Client: The target is a putative acyl carrier protein from Lachnospiraceae: MDREEILEKLIPIIREVMDSQEEIDEETSMQEDLGIDSLDFYNLLGALESAFHIRMPERVLAETETVGDIADAVMKRMEKQG

The starting minibinder is: MSEAERRAKYRRMYEKARRNAGNLRRILARLSGVPAEEIELEFIDDVEPPEILVSPKSPEAEERLEEILADLFRPR

Predicted complex (target, then binder):
């Protein structure tokens, strides 16, 4: 999958996990714009692993700030595991 | 962060966990290595702040789970 395809799949996942009706794009900050907490974080981690069929260490997700950063991390994990 | 803000954040997380206790059990299992079926949760609503108690089969697992639970619910 290329980055745009990952973003298209990623944004609905984030919207569902965060229960958000906000407009989300790659520049959206998970903490500053969406207010992610520890429970949301682990729910998102599991949802990403399931949707993209990857394993992602907690630190990799914890180091992301924006939706675009998450897409980059997913793409990188898919390349290593795929 | 004010005490009122800290309390509100904790309450919001508590309510999320209460609505889906199975999900919290899975998170705890992931973080502790304790099988989810060995983790029991009790939600205590009649105190302020409300409390979550964990009841695993072994004292060693209980200590690990209590530390992880406290860290998960620390406001930040």
């Amino acid at each position: 999958m290329d980055r745009e395809e990952i973003l298209e799949k990623l944004i609905p996942i984030i919207r569902e996990v965060m229960d958000s009706q906000e407009e989300i794009d790659e520049e959206t900050s998970m903490q500053e714009d969406l207010g992610i907490d520890s429970l949301d974080f682990y729910n998102l981690l599991g949802a990403l692993e399931s949707a993209f069929h990857i394993r992602m260490p907690e630190r990799v997700l914890a180091e992301t700030e924006t939706v675009g950063d998450i897409a980059d991390a997913v793409m990188k994990r898919m390349e290593k595991q795929g | 962060m004010s005490e009122a803000e800290r309390r509100a954040k904790y309450r919001r997380m508590y309510e999320k966990a209460r609505r889906n206790a199975g999900n919290l059990r899975r998170i705890l299992a992931r973080l502790s290595g304790v099988p989810a079926e060995e983790i029991e949760l009790e939600f205590i609503d009649d105190v302020e702040p409300p409390e979550i108690l964990v009841s695993p089969k072994s004292p060693e697992a209980e200590e690990r789970l209590e530390e992880i639970l406290a860290d998960l619910f620390r406001p930040r």

Consultant: The structures and binding effects discussed here are all computed estimates, which only experiments could confirm.

Client: The first candidate is R12E+L72F in the binder. What do those residues touch, and how does it fare?

Consultant: R12, in helix 1, has no steady contact with the target. L72, in helix 3, rests against target Y42 and makes a backbone hydrogen bond to target S38. The candidate scores below the starting design, which remains the incumbent. No reliable bound structure emerges. Phenylalanine may be too bulky beside the target's tyrosine, though the charge reversal at position 12 could also contribute.

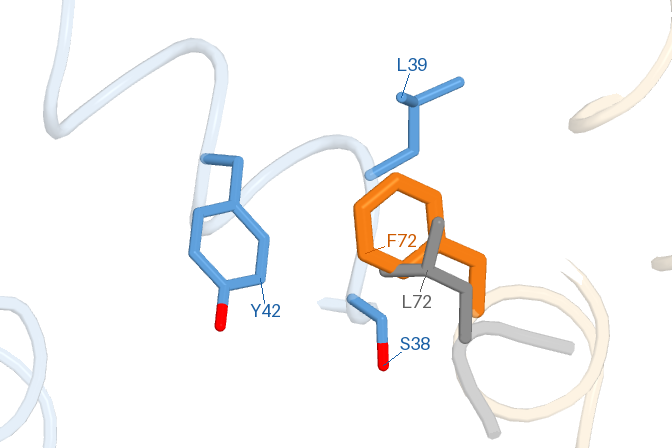
L72F is shown with the old side chain in gray, the new one in orange, and target S38, L39 and Y42 in blue. Dashes in these pictures mark polar contacts in a single prediction; the text follows the consensus of the predictions, so the two can differ.

Client: What about A17R+L72E?

Consultant: A17, in helix 1, just grazes target L39, while L72 meets target S38 and Y42. Predicted affinity is far lower, and the binder's placement is uncertain. Both mutations put a charge where a nonpolar side chain meets the target. Stripping water from a charged group is costly, so either could be responsible.

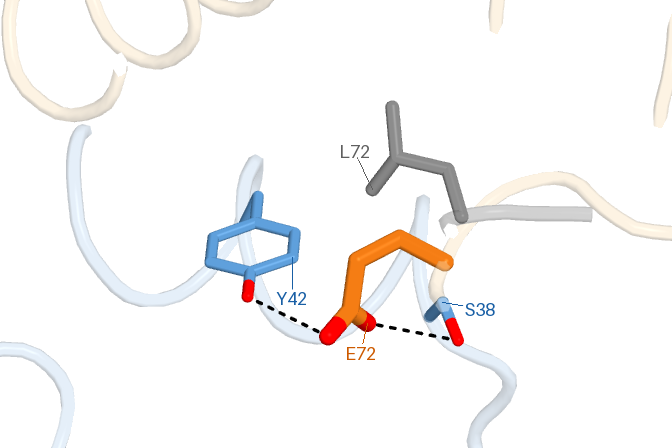
L72E is shown beside target S38 and Y42.

Client: How does R26K+R64I compare?

Consultant: Neither R26 in helix 2 nor R64 in helix 3 touches the target consistently. This candidate scores above the starting design and becomes the incumbent, so both mutations carry forward. The new side chains make no steady contact either, which leaves the gain unexplained by the interface.

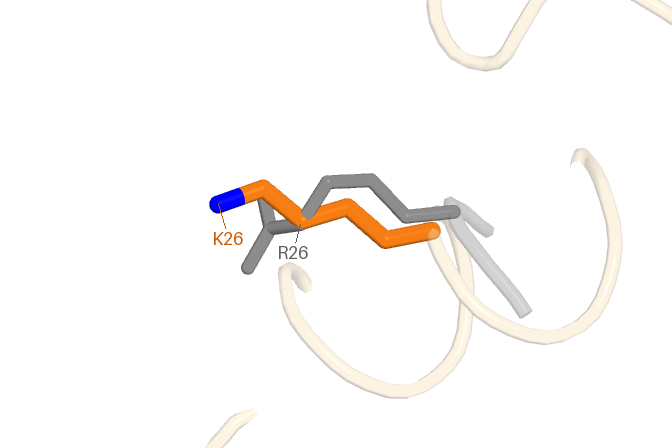
R26K is shown with no target residue near enough to draw.

Client: What happens with K16R+N23Q?

Consultant: K16, in helix 1, forms salt bridges with target D37 and D40 and leans on target L39. N23, in helix 2, lightly touches target N43. The pair is disfavored by the calculation. R16 keeps the bridge to target D40 but trades target D37 for a hydrogen bond to the backbone of target V17, while Q23 brushes target Y42 and N43. Binder I27 loses target L39, and binder L72 packs against target S38 instead of hydrogen bonding to it. The longer side chains may be nudging the binder out of position.

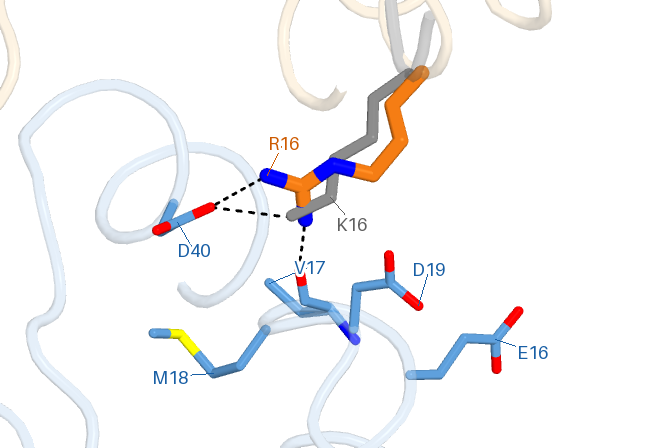
K16R is shown near target E16, V17, M18, D19 and D40, with the old binder laid onto the new pose.

Client: And K16E+R30W?

Consultant: K16 pairs with the target's two aspartates. R30, in helix 2, lies against target L45 and forms a salt bridge with target E49. The candidate scores far below the incumbent, with no dependable model of the complex. Losing both positive partners for the target's acidic residues is a likely cause, and glutamate at position 16 could add outright repulsion.

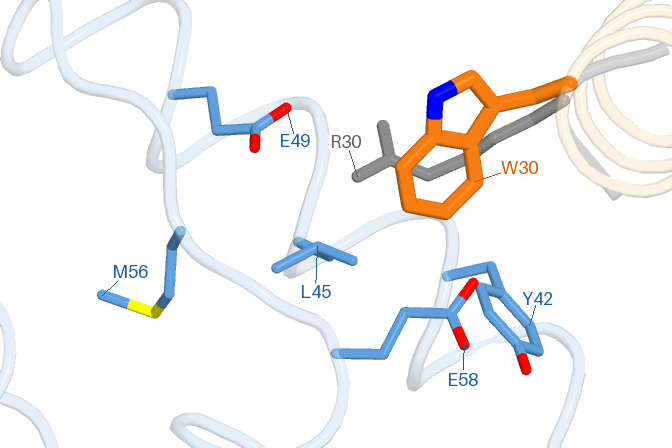
R30W is shown near target Y42, L45, E49, M56 and E58, with the variant laid onto the earlier design's pose.

Client: What does L24S+L31Y do?

Consultant: Both leucines sit in helix 2, where L24 skims target L39 and L31 presses against target Y42. The change is computed to be strongly unfavorable, and the new contacts cannot be assigned. Serine removes nonpolar surface that may support the binder's fold, while tyrosine may crowd the target's ring. Their effects cannot be separated here.

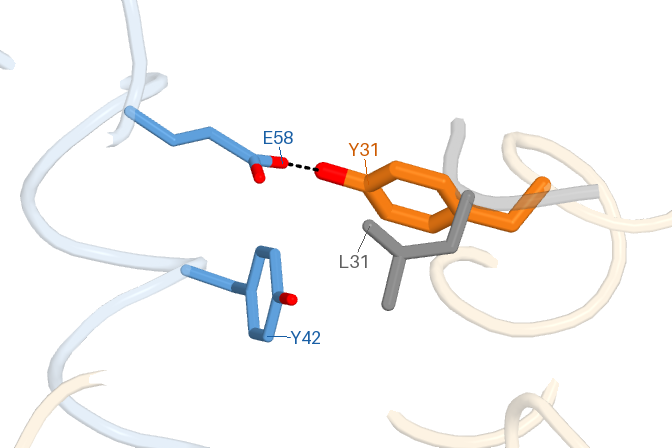
L31Y is shown with target Y42 and E58.

Client: Where does M13R+N23W land?

Consultant: M13, in helix 1, lies across target D37 and L39, and N23 only brushes target N43. Predicted affinity is much lower than the incumbent's, with no convincing docked arrangement. Arginine might look like a partner for the aspartate, but it would also bring a charge against the target's leucine. Tryptophan may simply need more room than position 23 offers.

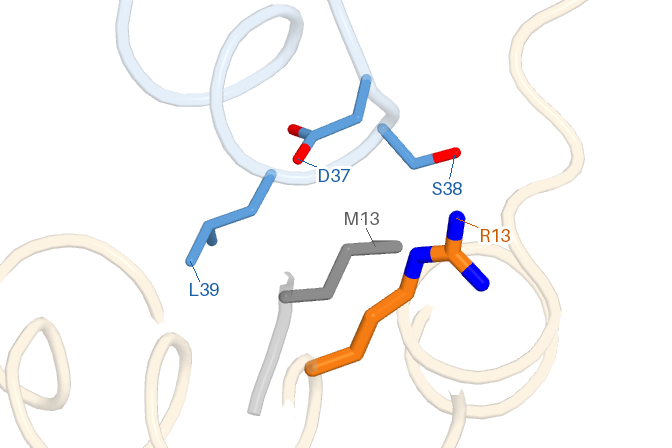
M13R is shown alongside target D37, S38 and L39.

Client: What about the opposite charge there, in M13E+R76V?

Consultant: This replaces the same methionine, along with R76, the binder's terminal loop residue, which has a glancing contact with target S38. The calculation strongly disfavors it and leaves the binding geometry unresolved. Glutamate plausibly repels target D37 while covering target L39 poorly, though losing the arginine may matter too.

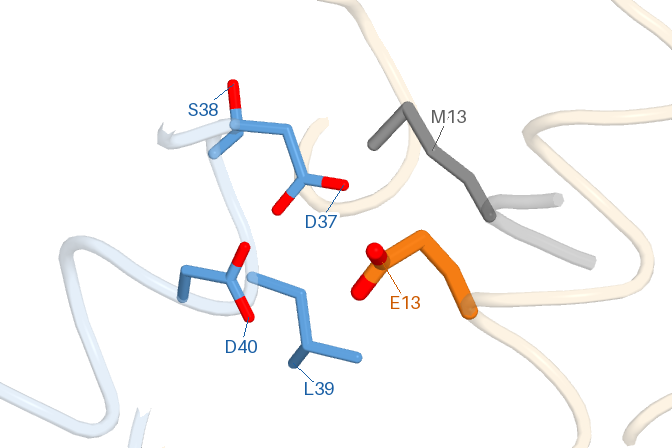
M13E is shown with target D37, S38, L39 and D40.

Client: How does A17F+L24Y fare?

Consultant: A17 and L24 each just reach target L39, from helices 1 and 2 respectively. This candidate scores far below the incumbent. There is no trustworthy structure to inspect, but two aromatic rings could overfill the space around that leucine or push the binder's helices apart. A light contact does not necessarily mean there is room to grow.

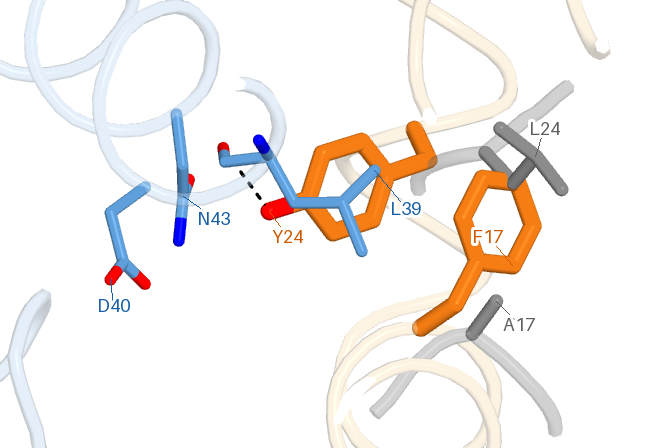
A17F+L24Y is shown near target L39, D40 and N43.

Client: And I27V+R30M?

Consultant: I27, in helix 2, nestles against target L39 and Y42, while R30 engages target L45 and E49. Predicted affinity is far lower, and the binder has no well-defined position. Valine is a carbon smaller than isoleucine and may not span both partners. Methionine could imitate arginine's nonpolar stem, but it cannot form the salt bridge.

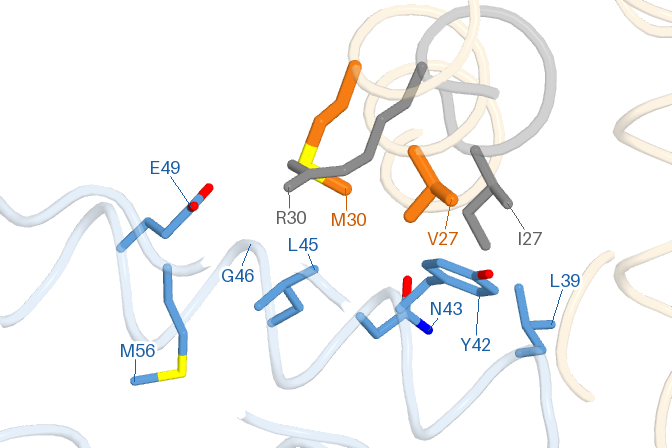
I27V+R30M is shown with target L39, Y42, N43, L45, G46, E49 and M56.

Client: What comes of N23S+E38D?

Consultant: N23 has its faint contact with target N43, and binder E38 sits in a loop with no steady partner on the target. The calculation favors this candidate, making it the incumbent with both mutations retained. S23 now hydrogen bonds to target N43, while binder D38 still makes no steady contact. A short hydroxyl side chain may suit the distance to the target's amide, although serine's contribution is not isolated.

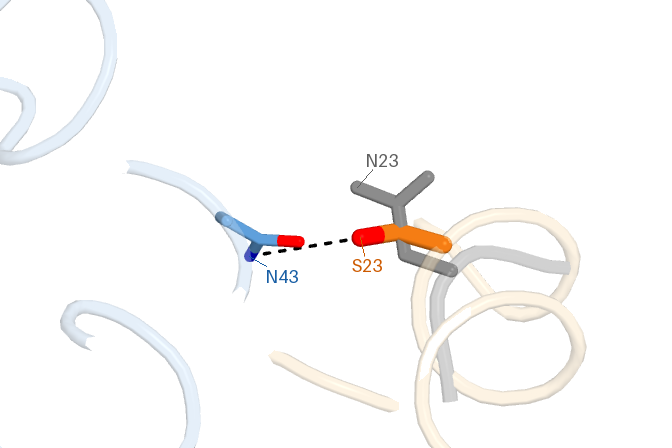
N23S is shown beside target N43.

Client: How about A21P+F73M?

Consultant: A21, in helix 2, has no consistent target contact, and F73, in helix 3, rests on target L39. Predicted affinity is higher, so both mutations pass into the new incumbent. M73 keeps the contact with target L39, and P21 gains none. Flexible methionine may fit around the leucine more easily, or proline may stiffen the binder's backbone usefully, but the contacts do not settle it.

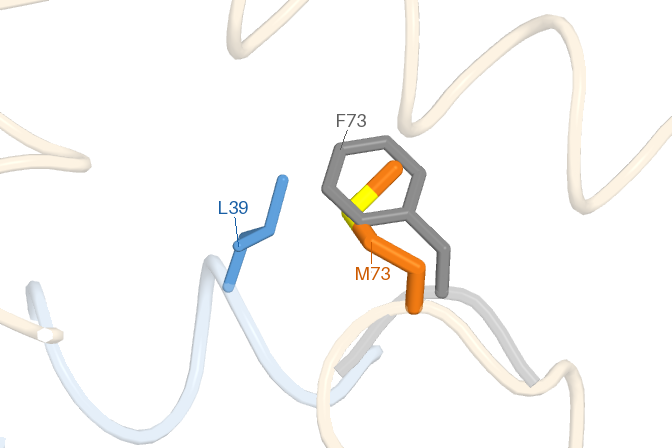
F73M is shown next to target L39.

Client: What does the calculation make of M13L+I27L?

Consultant: M13 covers target D37 and L39, and I27 touches target L39 and Y42. The pair is computed to be highly unfavorable, yielding no reliable complex. Both positions stay hydrophobic, so shape is the likely issue. Leucine is shorter than methionine and branches at a different carbon from isoleucine, and either difference could spoil a close fit.

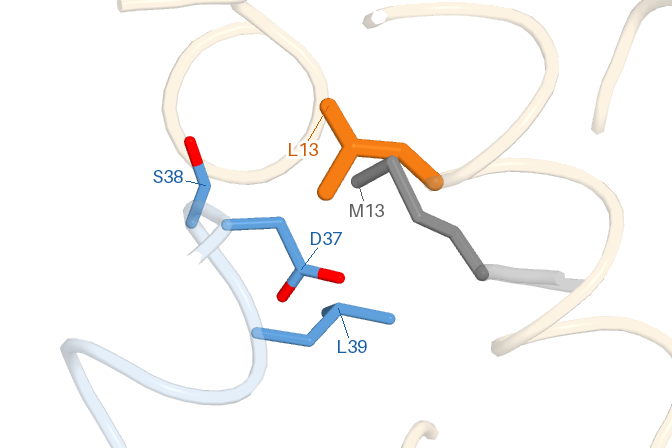
M13L is shown with target D37, S38 and L39.

Client: And K16E+L72F?

Consultant: In the incumbent, K16 bridges target D37 and D40, and L72 sits against target S38, L39 and Y42. The candidate scores far below it, with its placement left uncertain. Charge repulsion at position 16 and crowding at position 72 would fit the earlier candidates carrying these mutations, though neither appears alone.

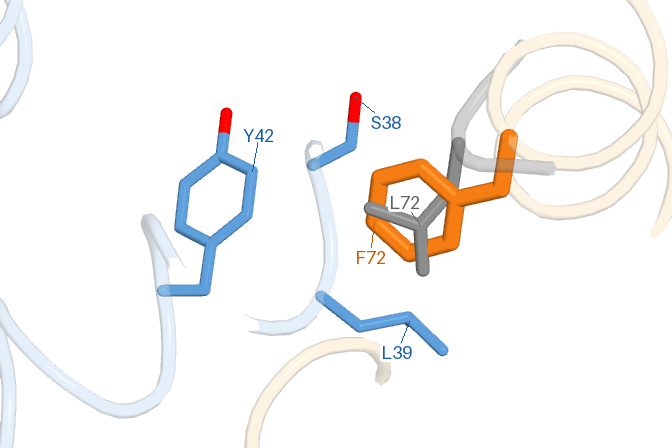
L72F is shown near target S38, L39 and Y42, with the variant laid onto the earlier design's pose.

Client: What happens with M13H+K16V?

Consultant: Both old residues meet target D37, with M13 also on target L39 and K16 also paired with target D40. Predicted affinity is much lower. H13 hydrogen bonds to target D37 and still touches target L39, but V16 merely grazes target N43. Binder K9 gains a salt bridge to target D37 and a hydrogen bond to the backbone of target G35, and binder R12 pairs with target D40. Meanwhile, binder I27 and M73 both lose target L39. The new polar contacts apparently cannot make up for that packing and the original salt bridges.

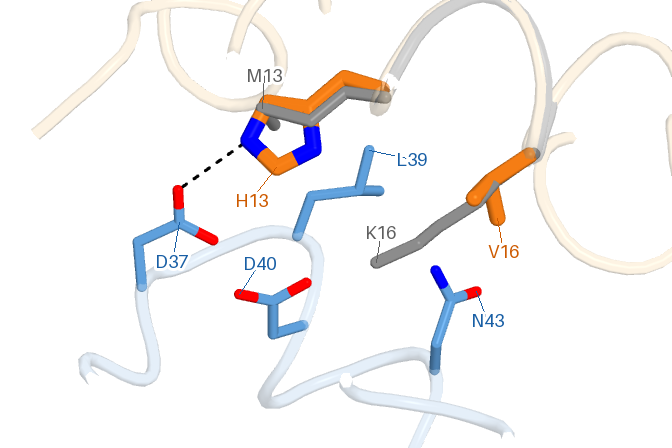
M13H+K16V is shown near target D37, L39, D40 and N43, with the old binder laid onto the new pose.

Client: How does S23Y+L24R compare?

Consultant: S23 hydrogen bonds to target N43, and L24 lightly contacts target L39. This pair is heavily disfavored by the calculation, and no clear binding mode appears. Tyrosine may be too large, in keeping with the glutamine and tryptophan candidates at position 23, while arginine may bring a charge into nonpolar surroundings.

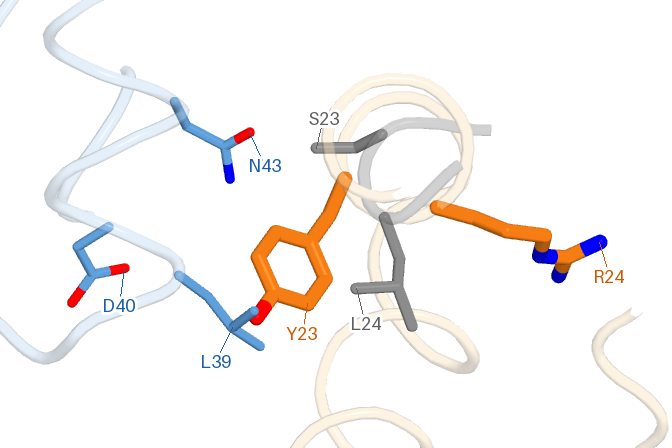
S23Y+L24R is shown near target L39, D40 and N43, with the variant laid onto the earlier design's pose.

Client: Which design ranks highest overall?

Consultant: The one carrying A21P+N23S+R26K+E38D+R64I+F73M. It scores far above the start, and its interface is predicted with confidence. Its sequence is: MSEAERRAKYRRMYEKARRNPGSLRKILARLSGVPAEDIELEFIDDVEPPEILVSPKSPEAEEILEEILADLMRPR

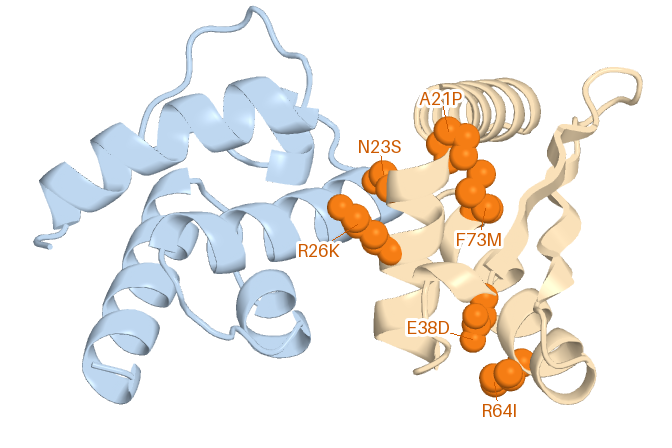
The whole final complex is shown with the target in pale blue, the binder in pale orange, and side chains that differ from the start as orange spheres.

Client: So what does this target want from a binder?

Consultant: The predictions favor closely fitted nonpolar side chains around target L39 and Y42. Binder M13 and M73 cover the leucine, L31 meets the tyrosine, and I27 and L72 touch both. They also favor positive charges flanking that patch: lysine at position 16 for target D37 and D40, and arginine at position 30 for target E49, with added packing against target L45. At position 23, the preferred design has a small polar serine that hydrogen bonds to target N43.

The calculation disfavors candidates that remove those positive charges, put charges at binder positions 13, 17, 24 or 72, or add aromatic bulk at 17, 23, 24, 31 or 72. Even conservative swaps at 13, 16 and 27 appear in lower-scoring candidates. Because the mutations all come in pairs, each single-position preference is an inference, but together the predictions favor preserving side-chain shape as carefully as charge and hydrophobicity.